# Redesigning a minibinder for a universal stress protein

Our target is a universal stress protein from Motilimonas.

Target sequence: MAAYQHILVALSLDKDSRTLLNKAVERARIEHAKLTLLHVNMQLNQLYTDMIAMDIEEIKKQLTEQSIAELDTLMAELDYPLIEHRIVCGEMPESILTSAKSLEVDLIIAGHHHGLWSYFHTTAKKLLHQAPCDLLIVPITNH

Starting minibinder: SEELFNELAETIEEVIDKLNDSNKRILKRWLKRIKKEKKKGLNKKVLKKALLLLGIAIMLMKREGKVEKEIIDYYEDRYYELEDRVN

Co-folded model of the target and the binder:
């Protein structure tokens, strides 16, 4: 019996997204699990001022279009039938935790760009205390 | 933390200068407003606004497709380094 049935992978859509995604898909294939790719878009309301609402909407549109294009490219490179994606706006790790609970996932896979030491002190620490399921943190070394 | 803000602002300006005229105009205006807020009082909220603006600038630079991958990678690394220092 497969250990995991639904895996959520949190993607930053940067140079290391393929490494993390490949590891997540490999795990999903072995376990025949459903795989949800989660991207958390930046919330722009912190930059909101009374004069720039139209500019905010233009920037949001550009960022959303970029995120969709990158996700579509990544998914097209994969031939995994149980894959889907979601884009949410918010903060990490809160968005990851909320999505994991809502989707009832049994594994969260997340990566971290910083060095191995820095990684333990930031995102992983927050997720460790609040994850509703198993958590796999992949240290990603930049070249 | 005055040094951290200055480093964020300089990095933002470097990325903004690589953007098309429309995005450059918008983000320069946002940076100017953040600098005004900093003059009223530098705090973690102001630093987080600057970090968010840097993230937006990098995403736009990536979308525009006019710079080499190595330059995008450099600024993505800078972003995460600065994020650690802000948080």

Every structure and binding effect here is inferred by computation, not observed.

## 1. L52N

We begin in the binder's third helix, where Leu52 rests against the target's Met42 and Leu47. According to the prediction, L52N binds about as well as the template, our best design so far, which we keep. Asn52 only grazes the target's Gln43, so leucine's nonpolar contacts seem dispensable here.

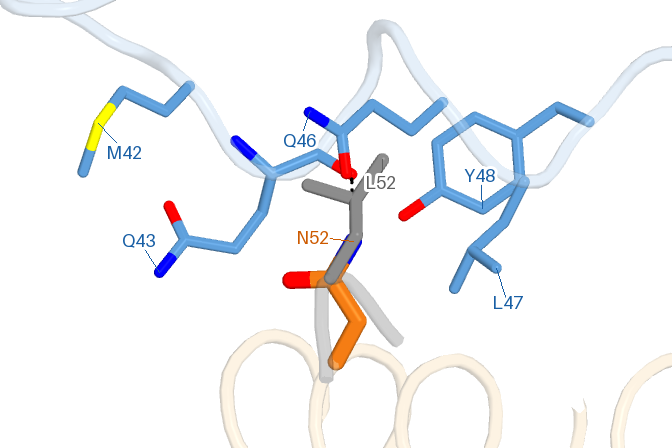
L52N near the target's Met42, Gln43 and Leu47, with the old side chain gray, the new one orange and target residues blue. Throughout, dashed lines are the polar contacts of just the one model drawn; the text goes by what most predictions agree on, which may be fewer bonds.

## 2. R29E and D77S

The binder's Arg29, in helix 2, forms a salt bridge with the target's Asp55. Its Asp77, in helix 4, pairs with the target's Lys15 and hydrogen-bonds to Asn142. The R29E/D77S mutant looks like a far worse binder in the model, and we drop it. No reliable bound arrangement emerges. Glu29 could repel Asp55, and serine cannot form a salt bridge, but we can't apportion the blame.

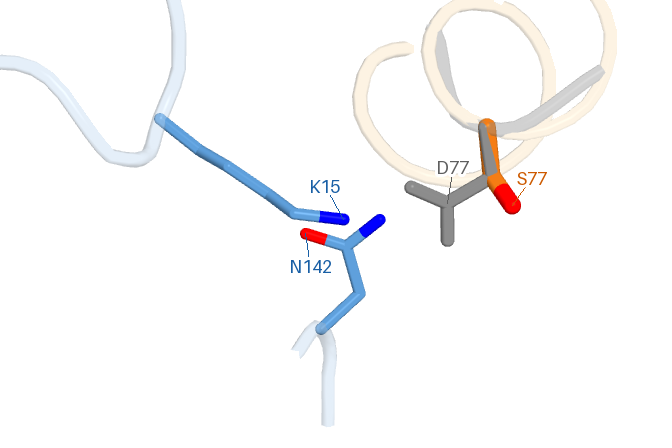
D77S, overlaid on the earlier pose, with the target's Lys15 and Asn142.

## 3. E83S

Next is E83S in binder helix 4, where Glu83 just brushes the target's His114. The predicted hold is neither tighter nor looser, so the template stays. Ser83 makes no lasting contact, and there was probably little to lose.

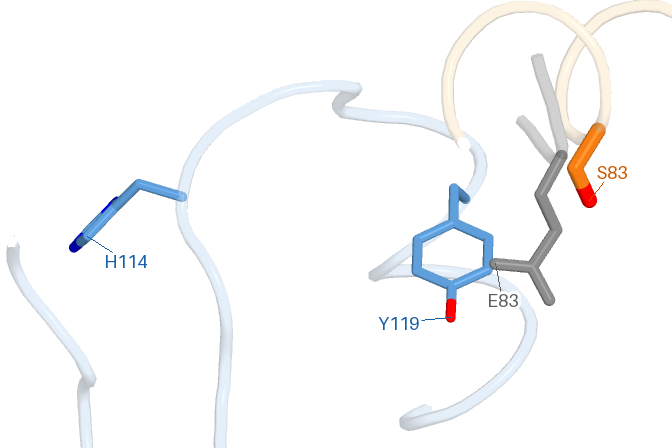
E83S with the target's His114 and Tyr119.

## 4. I56V

Back in binder helix 3, Ile56 nestles against the target's Leu44 and Leu63. With the template as our baseline, I56V raises predicted affinity, and we carry it forward. Val56 keeps Leu63 and lets go of Leu44, while the binder's Arg33 and Lys49 gain polar contacts with the target's Asp50. Perhaps removing one carbon lets the helices settle more comfortably while keeping this spot nonpolar.

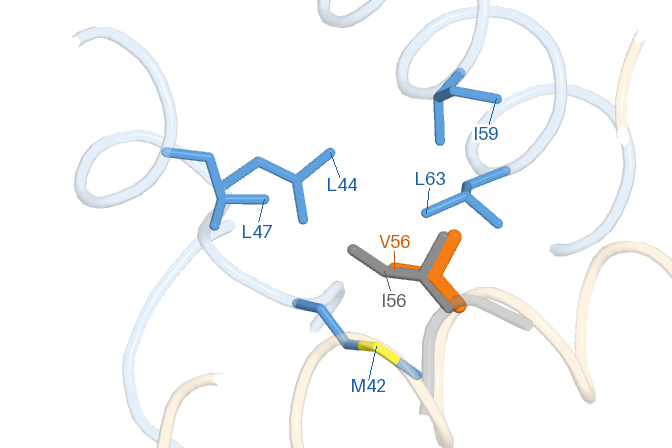
I56V among the target's Met42, Leu44 and Leu63.

## 5. K62Y

Further along that helix, Lys62 hydrogen-bonds to the backbone of the target's Leu13 and forms a salt bridge with Glu70. Here's the takeaway for K62Y: predicted binding deteriorates, and we keep lysine. Tyr62 hardly reaches Glu70, and the backbone bond is gone. A flexible, positive side chain probably serves these partners better than a neutral ring.

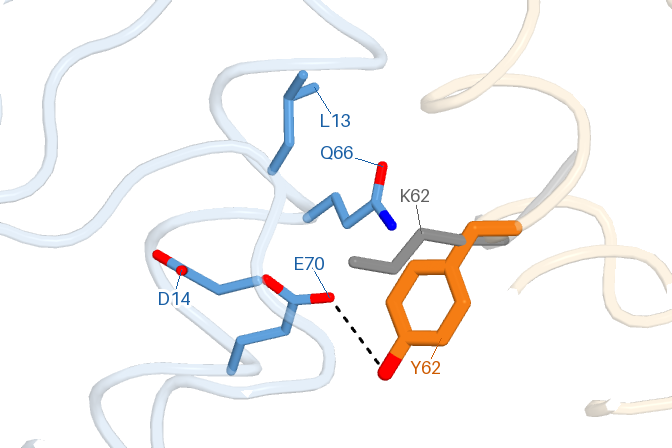
K62Y with the target's Leu13, Gln66 and Glu70.

## 6. L60Q and R63Q

Now two glutamines enter binder helix 3. Leu60 lies against the target's Gln62 and Leu63. The binder's Arg63 lies along the target's Gln62 and Gln66, hydrogen-bonding to the former, and pairs with Glu65.

According to the prediction, L60Q/R63Q binds far worse than the template, so neither is kept. The binder's Gln60 hydrogen-bonds to the target's Gln62 but gives up Leu63, and its Gln63 retains only packing. Nearby, the binder's Asn23, Ile26 and Val56 lose contacts. A disturbed hydrophobic patch is a plausible cause, though either mutation could contribute.

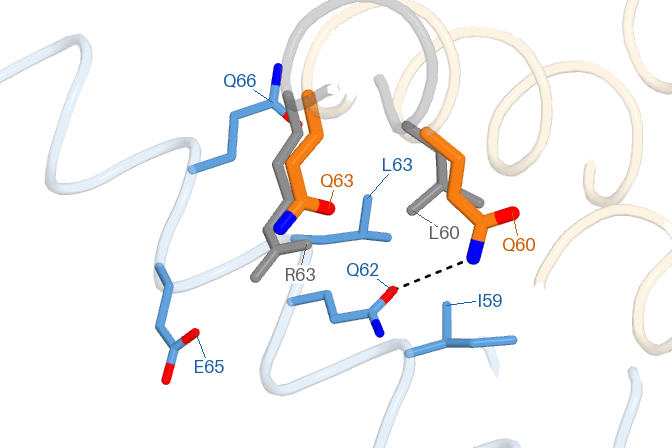
L60Q and R63Q with the target's Ile59, Gln62, Leu63, Glu65 and Gln66.

## 7. R33A and R63Y

In binder helix 2, Arg33 touches the target's Asp50 and hydrogen-bonds to its backbone. The binder's Arg63 still engages the target's Gln62, Glu65 and Gln66. The R33A/R63Y mutant looks like a better binder in the model, and becomes our template.

Ala33 only skims the target's Met51. Tyr63 covers Gln62 and Gln66 and hydrogen-bonds to Glu65. The binder's Trp30 and Leu60 gain nonpolar contacts, and its Glu37 no longer sits close to the like-charged Asp50. Better seating may explain the gain, but we can't credit either mutation alone.

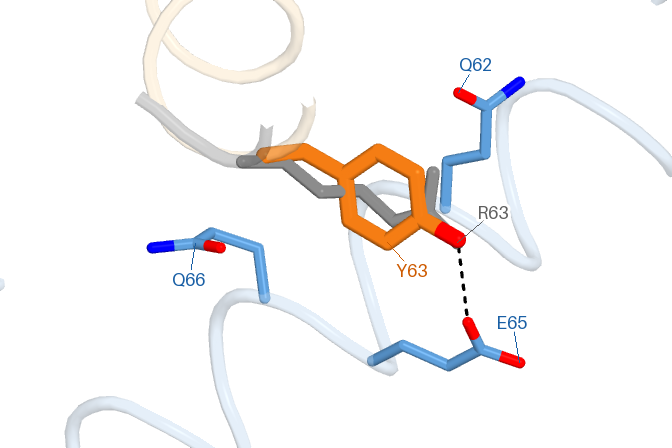
R63Y with the target's Gln62, Glu65 and Gln66.

## 8. Y63M and E76P

The binder's Tyr63 spans the target's Gln62, Glu65 and Gln66, while Glu76, in binder helix 4, leans on the target's Asp14. Make Y63M and E76P together, and the predicted hold is looser, so the template stands. Met63 keeps the packing without the Glu65 bond, and Pro76 scarcely meets Asp14. Proline lacks the amide hydrogen a helix relies on, which makes it a suspect, though it isn't tested alone.

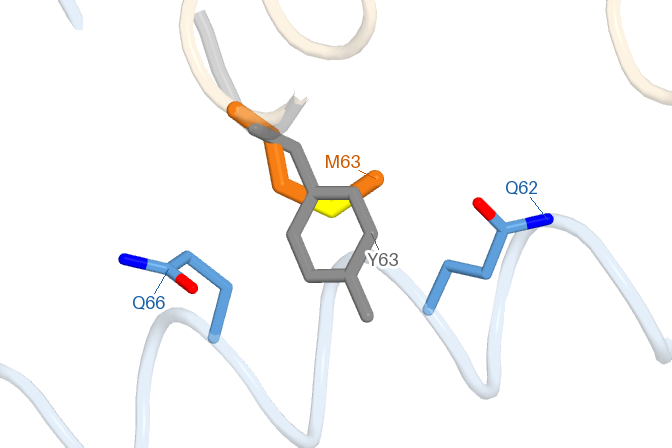
Y63M, with the old binder overlaid on the new pose, beside the target's Gln62 and Gln66.

## 9. M59L

Met59, in binder helix 3, touches the target's Leu63 and Gln66. Relative to the template, M59L lowers predicted affinity, and we set it aside. Leu59 keeps Leu63 and picks up Met42, but both it and the binder's Lys62 lose Gln66. This site may prefer a long, unbranched side chain.

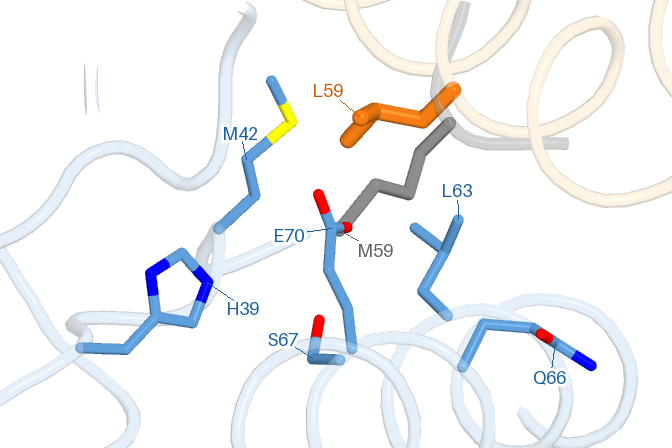
M59L with the target's Met42, Leu63, Gln66 and Glu70.

## 10. Y63H

What about a smaller ring for the binder's Tyr63, which covers the target's Gln62 and Gln66 and bonds to Glu65? The takeaway for Y63H is that predicted binding holds steady, so tyrosine stays. His63 preserves those contacts and adds a backbone hydrogen bond with Gln66. Either polar ring appears acceptable.

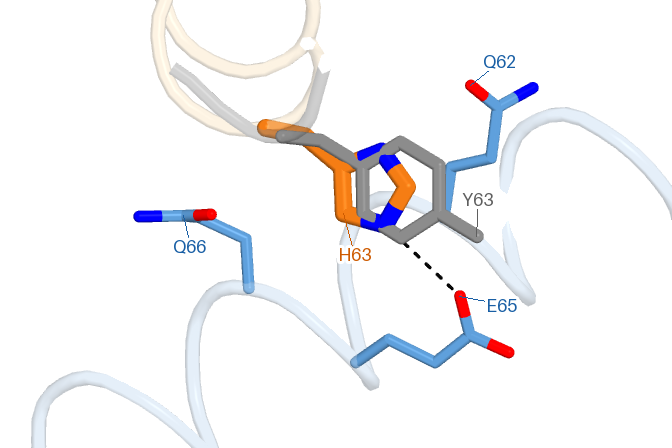
Y63H with the target's Gln62, Glu65 and Gln66.

## 11. L60K

The binder's Leu60 now sits against the target's Ile59, Gln62 and Leu63. According to the prediction, L60K binds far worse than the template, and we discard it. Lys60 still touches Ile59 and hydrogen-bonds to Gln62, but loses Leu63. The binder's Asn23, Ile26 and Val56 shed the same contacts as in the glutamine mutant. That repetition suggests this position needs a nonpolar side chain, and that a hydrogen bond is poor compensation.

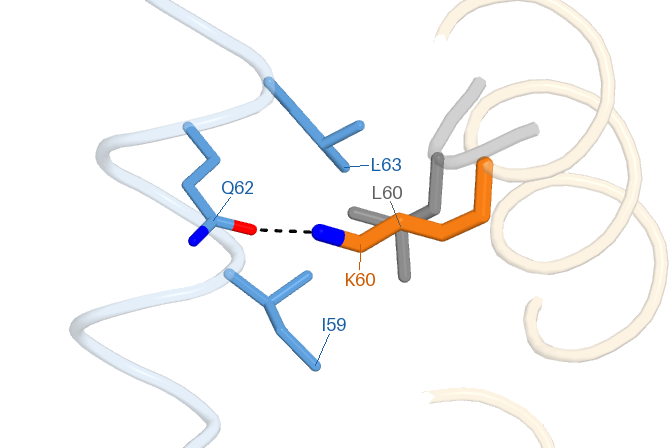
L60K with the target's Ile59, Gln62 and Leu63.

## 12. Y63K

Y63K puts a positive charge where the binder's Tyr63 bonds to the target's Glu65 and covers Gln62 and Gln66. In the model, it looks like neither a better nor a worse binder, and the template is unchanged. Lys63 lies along the same residues and forms a salt bridge with Glu65. Water may compete for this pair, leaving little net benefit.

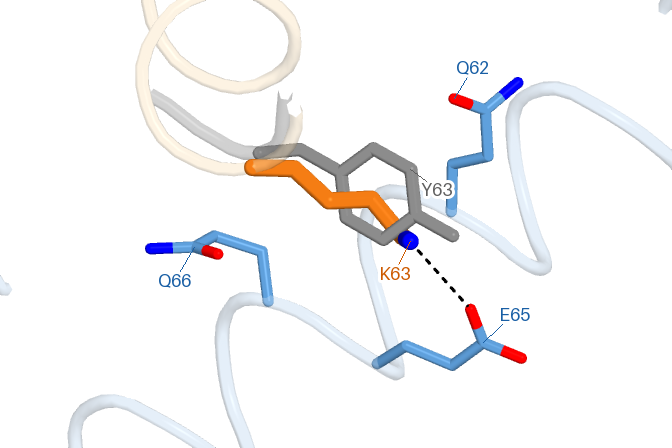
Y63K with the target's Gln62, Glu65 and Gln66.

## 13. K49G and L52Y

Earlier in binder helix 3, Lys49 hydrogen-bonds to the backbone of the target's Gln46, and Leu52 rests on Met42 and Leu47. With K49G and L52Y, the predicted hold is much looser, and we keep neither. Gly49 barely reaches the target's Leu47 and Tyr48, while Tyr52 contacts Met42 and Leu44. The binder's Trp30 loses Leu47 and Met51. Glycine may weaken the helix, or tyrosine may crowd the patch, and we can't separate the two.

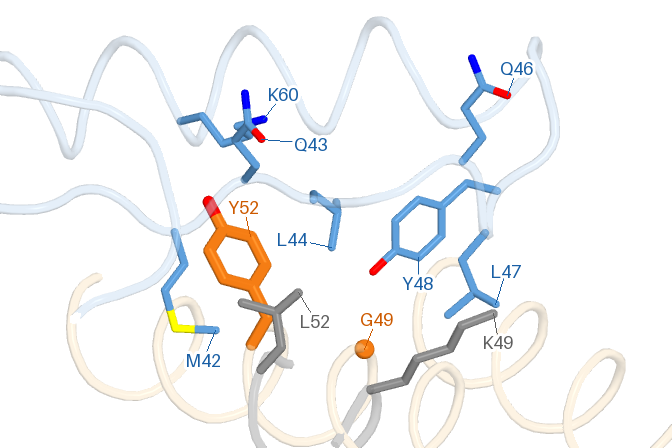
K49G and L52Y with the target's Met42, Leu44, Gln46, Leu47 and Tyr48.

## 14. W30I and L52Y

Here L52Y comes with W30I. The binder's Leu52 touches the target's Met42 and Leu47, and its Trp30, in helix 2, spreads across Leu47, Met51, Ile56 and Ile59. Against the template, the pair lowers predicted affinity and is dropped.

Ile30 reaches only Leu47 and Met51. Tyr52 now touches Gln46 and Leu47 and hydrogen-bonds to the target's Glu91. Losing tryptophan's broad surface could be costly, but both mutants carrying Tyr52 fare poorly, so it remains a suspect too.

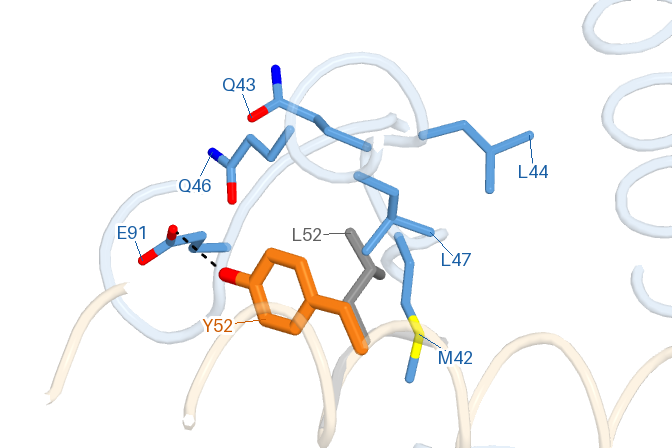
L52Y with the target's Met42, Gln46, Leu47 and Glu91.

## 15. Y63A

Suppose we trim the binder's Tyr63 to a methyl group, removing the ring that meets the target's Gln62, Glu65 and Gln66. The takeaway for Y63A: predicted binding holds steady, and we keep the template. Ala63 touches only Gln66. So tyrosine's contacts seem to add little, and the gain from R33A/R63Y may owe more to removing one or both arginines.

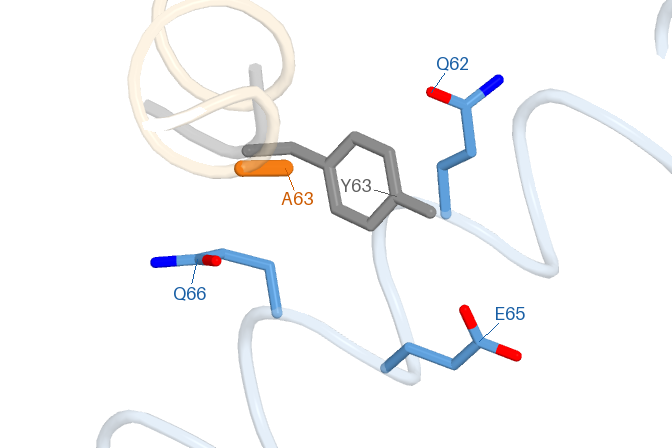
Y63A with the target's Gln62, Glu65 and Gln66.

## 16. E37K and Y63I

Glu37, in binder helix 2, has no stable target contact, while the binder's Tyr63 lies over the target's Gln62, Glu65 and Gln66. According to the prediction, E37K/Y63I binds worse than the template, so we move on without it.

Lys37 gains a salt bridge with the target's Asp50. Ile63 touches the target's Gln62, Leu63 and Gln66 but cannot bond to Glu65, a loss alanine tolerates. The binder's Trp30 and Val56 lose nonpolar contacts. Either mutation might shift the binder, but the contacts don't settle the cause.

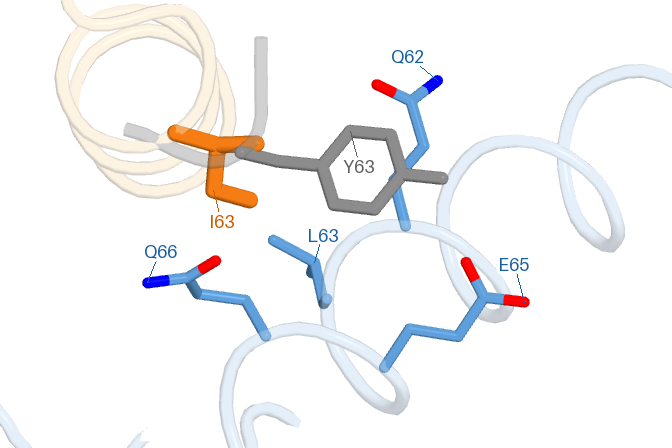
Y63I with the target's Gln62, Leu63, Glu65 and Gln66.

## 17. V56S

We return to the binder's Val56, which sits against the target's Leu63. V56S looks like a worse binder in the model, so valine stays. Ser56 only grazes Leu44 and Leu63, and the binder's Trp30 slips off the target's Ile56 and Ile59. Serine is probably too small and polar here, while isoleucine may be a little bulky.

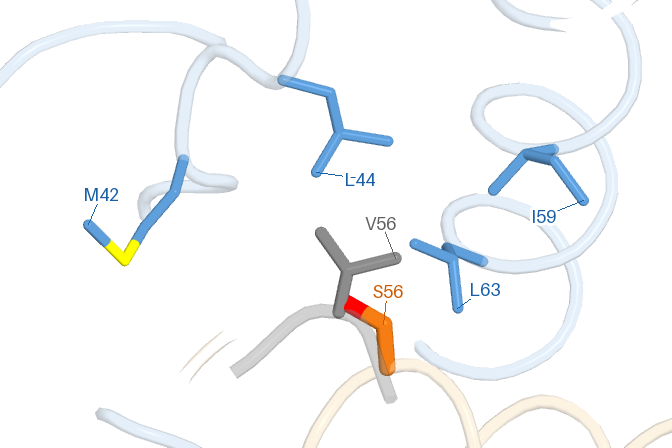
V56S among the target's Met42, Leu44, Ile59 and Leu63.

## 18. D84E

Near the end of binder helix 4, Asp84 hydrogen-bonds to the target's Ser118. With D84E, the predicted hold is neither tighter nor looser, and the template remains. Glu84 touches Ser118 without that bond, suggesting that this peripheral interaction matters little.

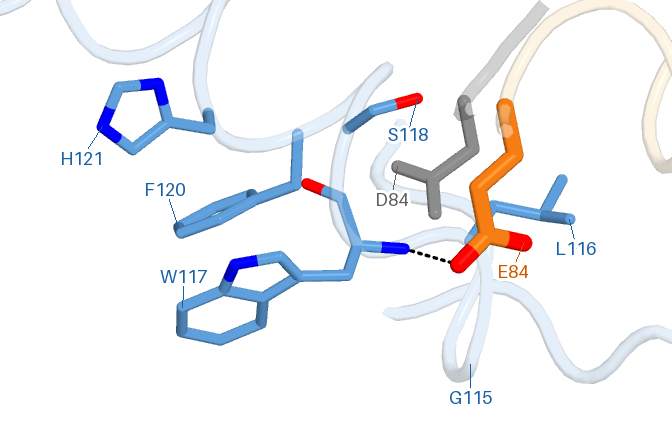
D84E with the target's Trp117, Ser118 and His121.

## 19. M59K

The binder's Met59 lies against the target's Leu63 and Gln66. With the template as our baseline, M59K raises predicted affinity, and we adopt it. Lys59 keeps those contacts, adds Met42, hydrogen-bonds to the target's His39 and Ser67, and forms a salt bridge with Glu70. Its unbranched stem seems to pack as methionine does, while its charged tip finds polar partners that neither methionine nor leucine can satisfy.

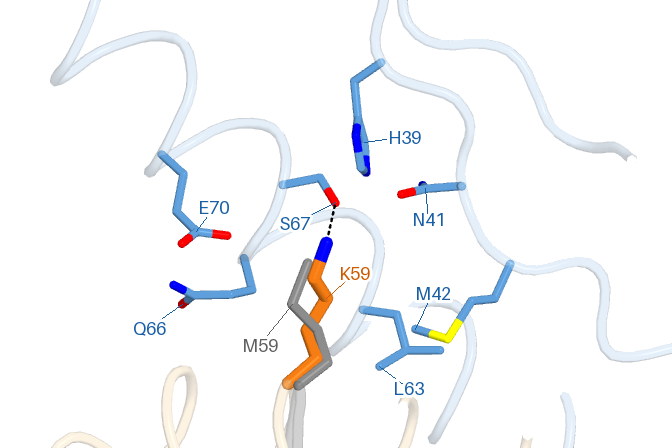
M59K with the target's His39, Met42, Leu63, Gln66, Ser67 and Glu70.

## What this target wants

Our best design carries R33A, I56V, M59K and R63Y. It has a confidently modelled interface and is predicted to bind far better than the starting design.

Final sequence: SEELFNELAETIEEVIDKLNDSNKRILKRWLKAIKKEKKKGLNKKVLKKALLLLGVAIKLMKYEGKVEKEIIDYYEDRYYELEDRVN

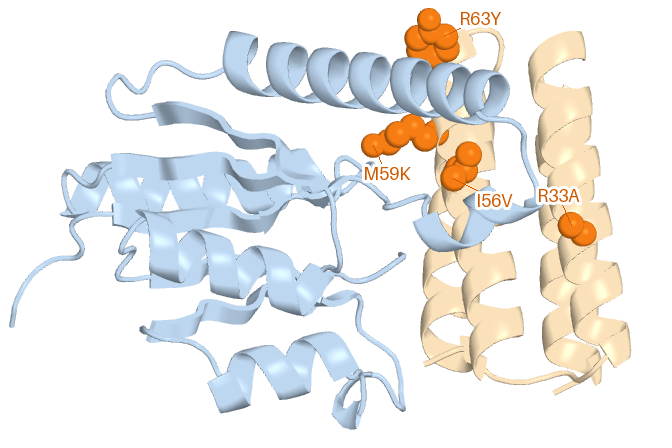
The final complex, with the target pale blue, the binder pale orange and side chains that differ from the start as orange spheres.

The predictions favor a nonpolar center. The binder's Leu60 and Val56 cover the target's Leu63, with valine preferred over isoleucine or serine. The binder's Ile26 and Trp30 extend that cover over the target's Ile59, and Trp30 also reaches Leu47 and Met51, although neither position is tested alone.

Beside this patch, they favor long, positive side chains at binder positions 59 and 62. Both lysines pair with the target's Glu70 and find hydrogen-bond partners: His39 and Ser67 for Lys59, and the Leu13 backbone for Lys62. The binder's Arg29 and Asp77, paired with the target's Asp55 and Lys15, are worth keeping, though we only see them changed together.

There is more freedom at binder position 63, which accepts tyrosine, histidine, lysine or alanine, and Asn52, Ser83 and Glu84 are each tolerated. The predictions argue against a charged or polar residue at binder position 60, leucine at 59 and tyrosine at 62. Less directly, they caution against tyrosine at 52 and against glycine at 49 or proline at 76 in the helices. Above all, they favor new polar contacts that leave the nonpolar packing intact.